Client: What is the target, and where does the binder sit?

Consultant: It is a resolvase-like protein from Actinomycetes, possibly just one domain. The site combines a largely hydrophobic helical surface with neighboring charged loops. Every structure and outcome here is computed, not measured in an assay.

Client: The target sequence is: MPPVTCDPRSPRDTHPRTRCSIRVGLYQRWPTLRESDHLQTYVASQPGWHIALRSSDYASGGTLKRPGLQRILAAARSGDIDVLVVNHLYSLSRRTQHLAFVLSELTSRGVRVVSAADPALDTETAHGLFLVRVVTAVAEIEQTGAVADRRDRRRHEQLSGDESPLAG

The starting minibinder is: MRDLIREARRMSDPEVRTAFILLYRLFEQMEAEGDDDDDEDHAARDRLYAMLREAEAAGADDSEIRRLFIAFLEEISQ

Co-folded model of the target and the binder:
Amino acid sequence: MPPVTCDPRSPRDTHPRTRCSIRVGLYQRWPTLRESDHLQTYVASQPGWHIALRSSDYASGGTLKRPGLQRILAAARSGDIDVLVVNHLYSLSRRTQHLAFVLSELTSRGVRVVSAADPALDTETAHGLFLVRVVTAVAEIEQTGAVADRRDRRRHEQLSGDESPLAG
Amino acid sequence: MRDLIREARRMSDPEVRTAFILLYRLFEQMEAEGDDDDDEDHAARDRLYAMLREAEAAGADDSEIRRLFIAFLEEISQ
């Protein structure tokens, strides 16, 4: 089915997908005009790609509670984007566990993830997909280590004295 | 992790080297951005840095880089 050019005639574009074949989401954290222009130029250089969604946050990469990121994840769940482009993967998160979650959510919905600053980082390549799997494994190991550390602290607290009544 | 190590052994040497360098760069960038919790485990990053530094100093080829990456994966799975 040949791709069609993007059609700006319908702001509520609920018709069957007869538009451009590749719908791109852009996500930025702390966007600058230079970065936005770089991402737009990158997408324009890709045959059949068009920007379907732009989303951004002014927030720390240490939390998943970012409305712009949540809009991207919602679009992925709804099948509204085919590719997510970020400048760097750490824009999605700077914590391994959160990054693994976001990448898993995107890839399980068939959304390709590409870094414009480092285009070798692309989940359609063997090394890109493998990297996602490594990130996931590291996240699991770090999570397991954190759980073990919490158990050890509780045991030491019990042996040295009672566990603090539950301030949290 | 065994499945991941098995996959690394099946991939071509340049593909594994590329993944290794990309992982190194990703961790480095995440550390530079993350000021919130300096108590996070850096062992994986430190081992990766040390292995790459040694490989560069030794002039390692792609096959040796792949072997080092598999060793890295084995170490972090312990």

My first variant is Q29->L + M30->S. In helix 2, binder Q29 touches target Y90, and M30 lies against target R94, R95, T96 and L99.

Consultant: It is far inferior to the start by the score. L29 meets target H88 and Y90, but S30 makes only a hydrogen bond to the R94 backbone. Losing methionine's reach may matter, though the substitutions can't be separated.

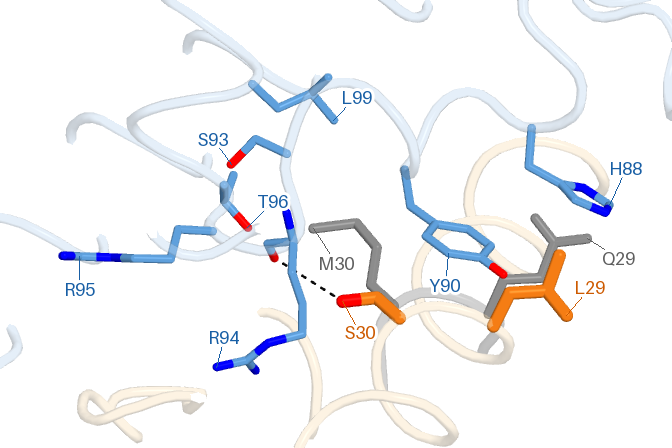
Q29->L + M30->S near target H88, Y90 and R94, with old side chains gray, new ones orange and target residues blue. Here and below, any dashes link polar atoms that lie close in one sampled model; the description keeps to bonds found in a majority of the models.

Client: What about H42->T? This binder loop histidine has no lasting hold on the target.

Consultant: That is predicted to be helpful, and becomes the running best. T42 only grazes target E142, while binder Q29 gains a hydrogen bond to target H88. A smaller residue may let the loop settle.

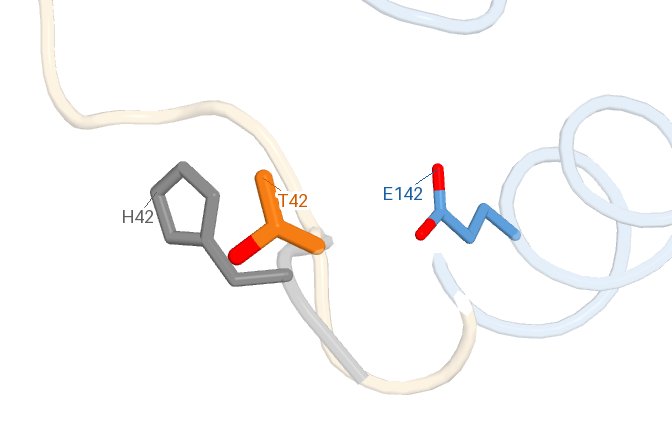
H42->T beside target E142.

Client: Keeping T42, how does D39->Q fare? The loop aspartate forms a salt bridge with target R95.

Consultant: It is predicted to be harmless but no improvement, so D39 stays. Q39 makes no persistent contact, suggesting that this bridge is dispensable.

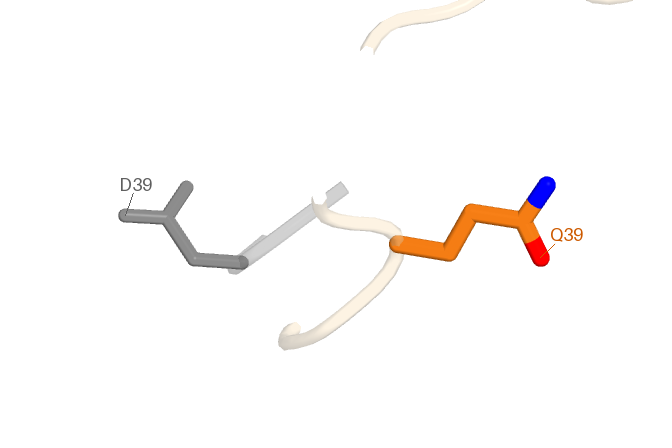
D39->Q, with no target residue near enough to draw.

Client: And L22->G + M30->L? In helix 2, L22 rests against target A120 and L121, and M30 against R94.

Consultant: By the score, it is far inferior to the running best. G22 just brushes target L121 and L131, while L30 meets Y90 and R94. Glycine removes hydrophobic bulk and tends to loosen helices, though L30 may share the blame.

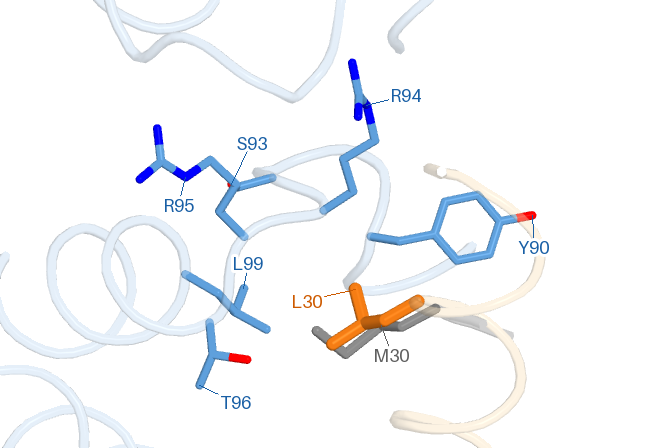
M30->L near target Y90 and R94.

Client: How about E15->V + L22->D? Binder E15, in helix 2, touches target A126, and L22 covers A120 and L121.

Consultant: The pair is predicted to be harmful. V15 loses contact, and D22 trades its packing for a hydrogen bond to target H127. A charge probably suits this nonpolar patch poorly, but neither substitution is isolated.

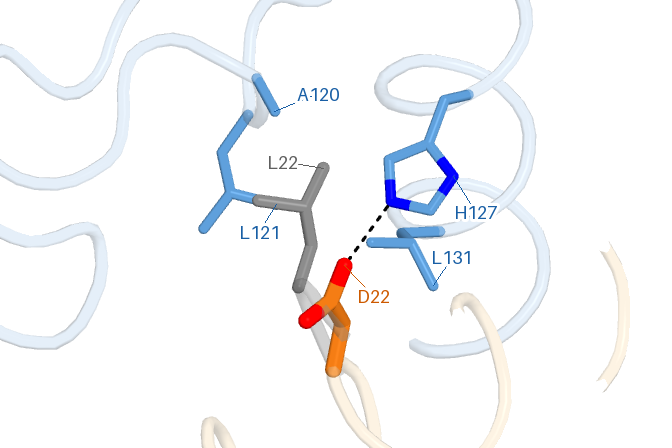
L22->D among target A120, L121 and H127.

Client: Consider Q29->W + A44->N. Q29 bonds to target H88 and touches Y90. A44, in helix 3, sits against target I141 and E142, with a backbone hydrogen bond to E142.

Consultant: This is predicted to be very harmful. W29 keeps only Y90, and N44 merely skims target V138, I141 and E142. Both hydrogen bonds go, and either loss could contribute.

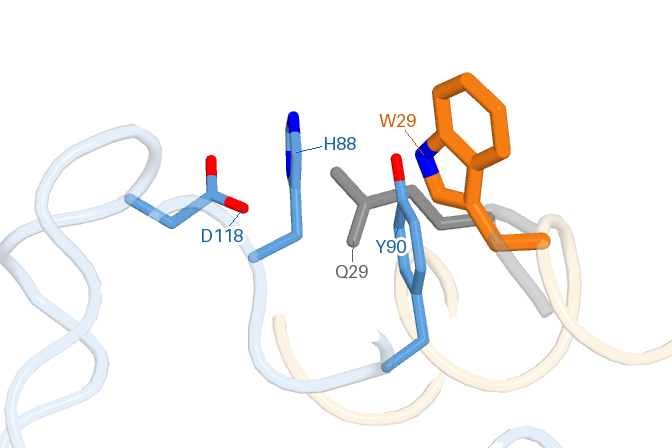
Q29->W near target H88, Y90 and D118.

Client: What does A44->K do alone, replacing that alanine against target I141 and E142?

Consultant: The variant is far inferior by the score. K44 touches target V138 instead, and forms no salt bridge with E142. Alanine's small size probably allows a close approach that lysine prevents.

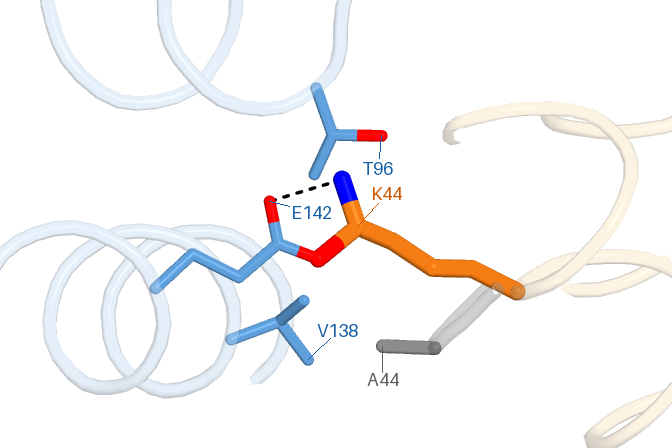
A44->K near target V138 and E142.

Client: And E15->F + A44->N, where E15 touches target A126 and A44 meets I141 and E142?

Consultant: The predicted harm is large. F15 spreads over target A126, H127 and F130, with a backbone bond to H127, but N44 again loses the close fit. Extra contacts don't rescue the pair, and enlarging position 44 is a plausible cause.

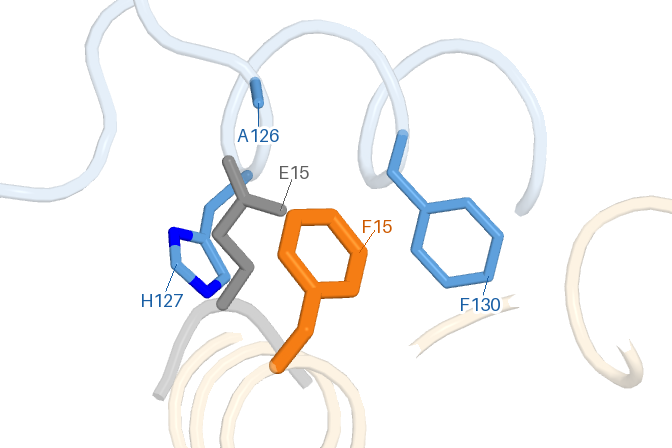
E15->F against target A126, H127 and F130.

Client: What of L4->Y? This helix 1 leucine nestles against target F130, R133 and V134.

Consultant: It comes out far inferior by the score. Y4 keeps F130 and R133 but exchanges V134 for A137. The ring seems a poorer fit than leucine's compact branch.

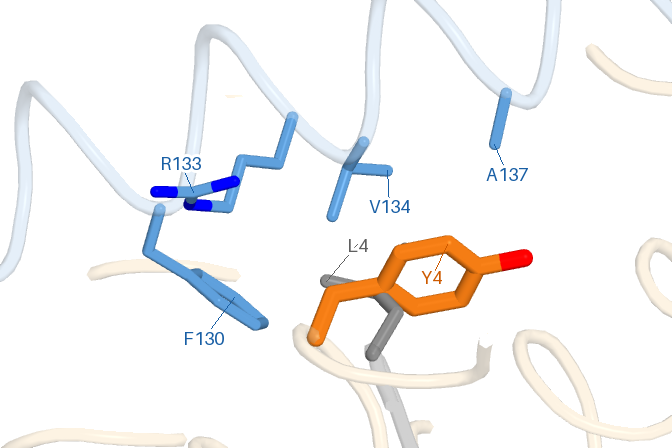
L4->Y beside target F130, R133, V134 and A137.

Client: How does D37->V do? That loop aspartate pairs with target R94.

Consultant: It is predicted to be strongly harmful. V37 has no stable contact, and binder Q29 loses its bond to target H88. Unlike D39, this aspartate seems important, through either its charge or the loop's shape.

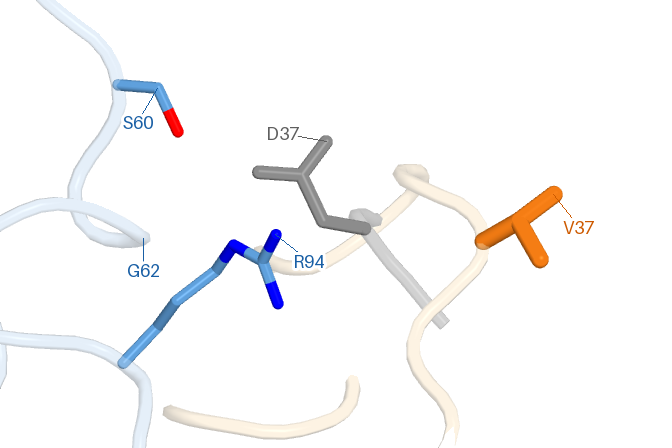
D37->V near target S60, G62 and R94.

Client: Take L23->V + D41->A. L23, in helix 2, touches target L131 and V134, and loop residue D41 sits near the like-charged target D149.

Consultant: The score rates it far inferior. V23 keeps both partners and A41 removes the repulsion without engaging the target, so those contacts don't explain it. Valine's weaker helix preference, or binder E40 losing its bridge to target R95, may contribute.

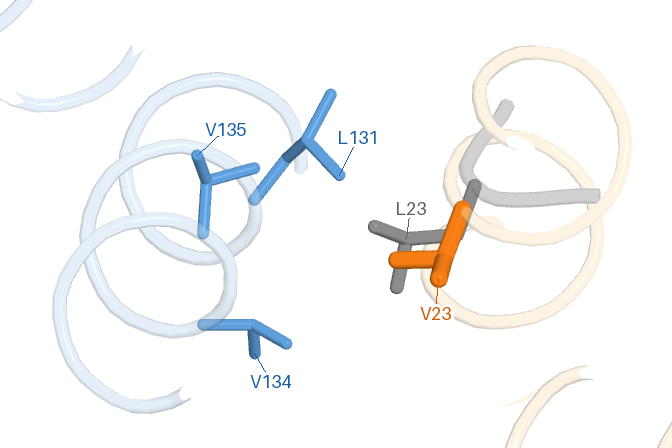
L23->V near target L131 and V134.

Client: And E15->Q + L22->A, replacing the contacts with target A126 and with A120 and L121, respectively?

Consultant: Together they are predicted to be very harmful. Q15 only grazes target H127, and A22 retains just L121. Each replacement of L22 reduces packing and accompanies a setback, which suggests leucine matters, though each has a companion substitution.

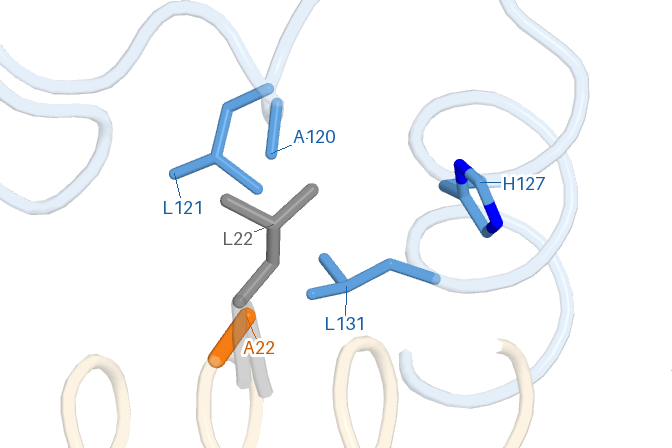
L22->A near target A120 and L121.

Client: What about Q29->R + D41->N? Q29 contacts target H88 and Y90, and D41 lies near target D149.

Consultant: It is superior by the score, and both substitutions join the running best. Binder R29 lies against H88 and Y90 and adds a salt bridge to target D118. N41 sheds the repulsive charge and hydrogen-bonds to the target's E142 backbone. Both suit their acidic neighbors, so the credit can't be divided.

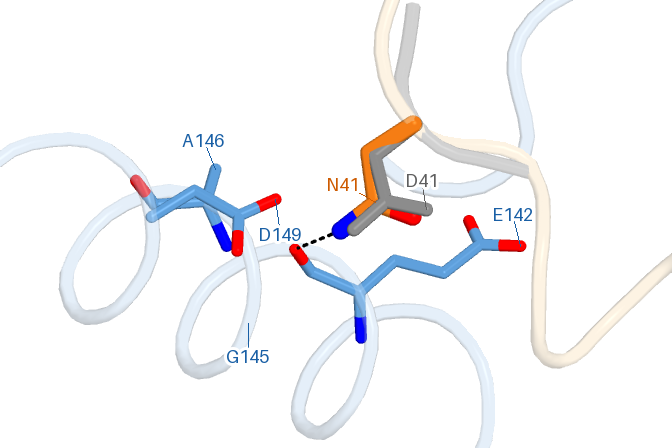
D41->N near target E142 and D149.

Client: On that design, how is L4->F + A44->T? L4 touches target F130, R133 and V134, and A44 touches E142.

Consultant: It is far inferior by the score. F4, like tyrosine, swaps V134 for A137, and T44, like lysine, shifts to target V138. Both positions appear to dislike extra bulk, though either could dominate here.

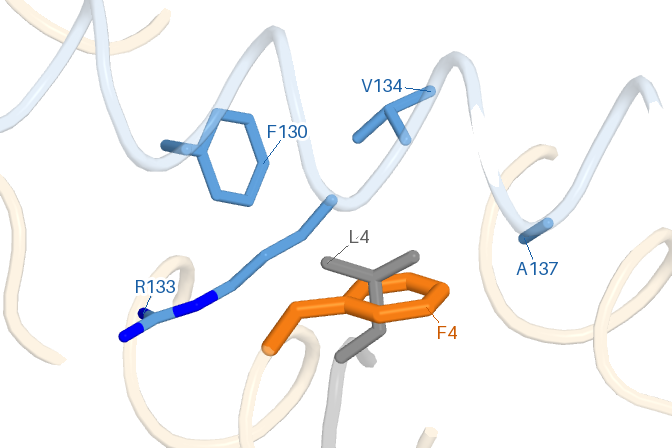
L4->F beside target F130, R133, V134 and A137.

Client: And E15->D + D35->R? E15 now touches target A126 and H127, hydrogen-bonding to the latter's side chain and backbone. Loop residue D35 brushes target R94.

Consultant: This pair is predicted to be helpful, and is carried forward as the running best. D15 keeps just a hydrogen bond to H127, and R35 still only brushes R94. The contacts don't explain the gain or show which substitution supplies it.

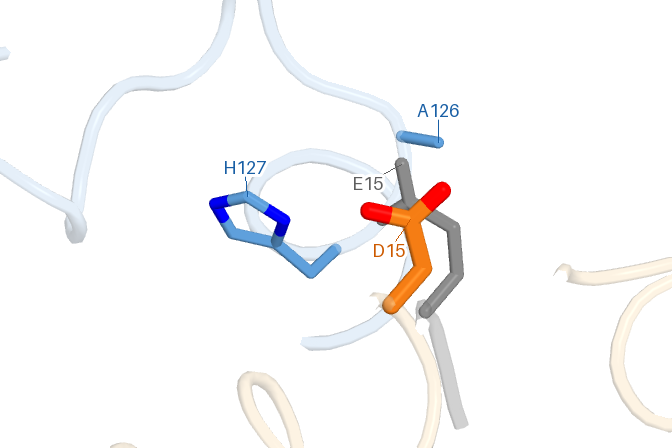
E15->D near target A126 and H127.

Client: How about R45->Q? This helix 3 arginine hydrogen-bonds to target T96 and the R94 backbone, and through its own backbone to E142.

Consultant: The variant is far inferior to the running best by the score. Q45 keeps none of these bonds. Arginine's length and multiple hydrogen-bond donors probably let it span the target's loop and helix.

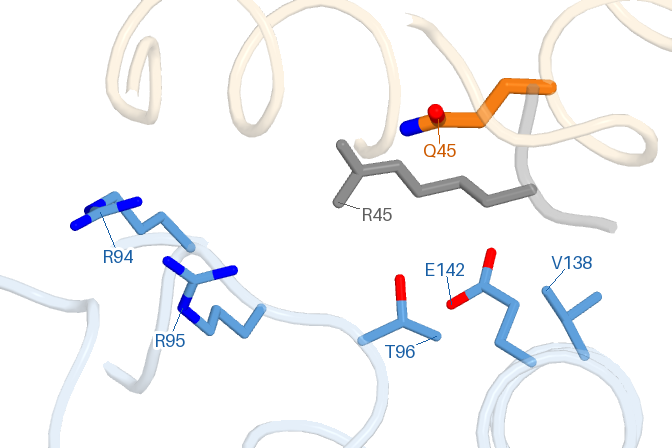
R45->Q near target R94, T96 and E142.

Client: What does M30->K do? The methionine lies along target R94 and R95.

Consultant: It is predicted to be very harmful. K30 stays against R94 and bonds to its backbone and T96, but binder R45 loses its bonds to R94 and E142. Lysine may compete with R45 and adds charge beside target arginines. Neutral serine and leucine also appear in inferior variants, so methionine's shape probably counts too.

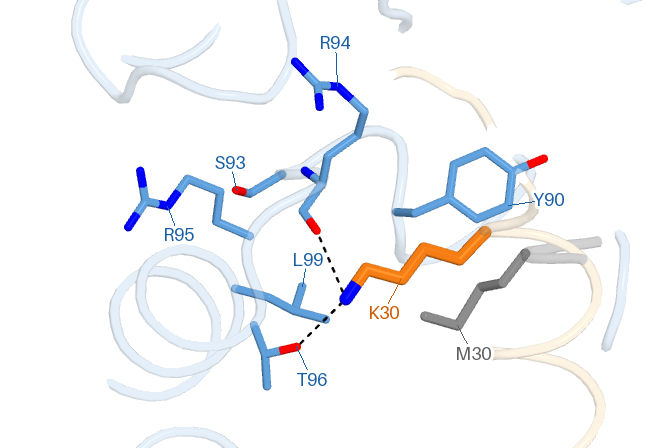
M30->K near target R94, R95 and T96.

Client: And R45->I, replacing the arginine that links target R94, T96 and E142?

Consultant: That is far inferior by the score. The modelled placement is too uncertain to describe contacts. Isoleucine's side chain cannot hydrogen-bond, which fits the inference that this position needs a long donor.

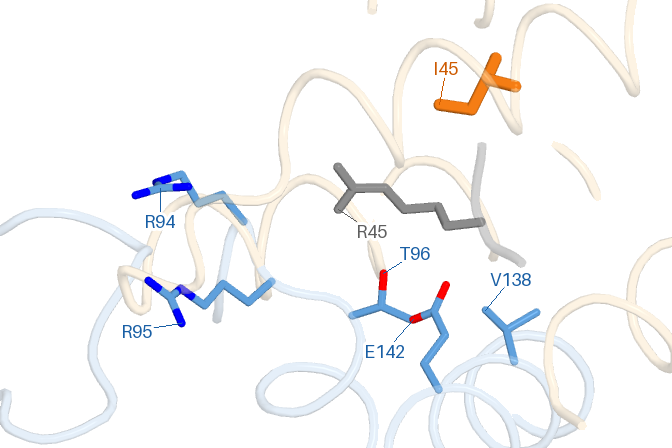
R45->I laid onto the earlier design's pose, near target R94, T96 and E142.

Client: Which design is best overall?

Consultant: The one carrying E15->D + Q29->R + D35->R + D41->N + H42->T. It is far superior to the start by the score, with a confidently predicted interface.

Its sequence is: MRDLIREARRMSDPDVRTAFILLYRLFERMEAEGRDDDDENTAARDRLYAMLREAEAAGADDSEIRRLFIAFLEEISQ

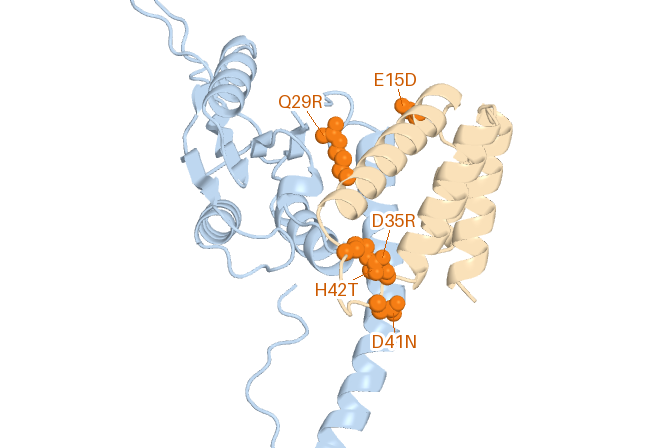
The final complex, with the target pale blue, the binder pale orange and the changed side chains as orange spheres.

Client: So what does this target want from a binder?

Consultant: The predictions favor nonpolar side chains over its hydrophobic surface. Binder L4, A8, M11, A19 and F69 surround target F130, while L22, L23 and L26 cover target L121, L131 and L89, respectively. Of these, only positions 4, 22 and 23 are varied, and leucine fares best at each.

Toward the charged side, they favor flexible, neutral M30 by target R94 and R95, small A44 against E142, and long R45 bonding to R94, T96 and E142. Binder D37 and T42 are also preferred, despite little direct contact in the final model. Binder R29 by target H88 and Y90, N41 by E142, D15 by H127 and R35 in the loop are supported only in pairs.

They argue against aromatic rings at 4, small or charged residues at 22, lysine at 30, valine at 37, extra bulk at 44 and shorter side chains at 45.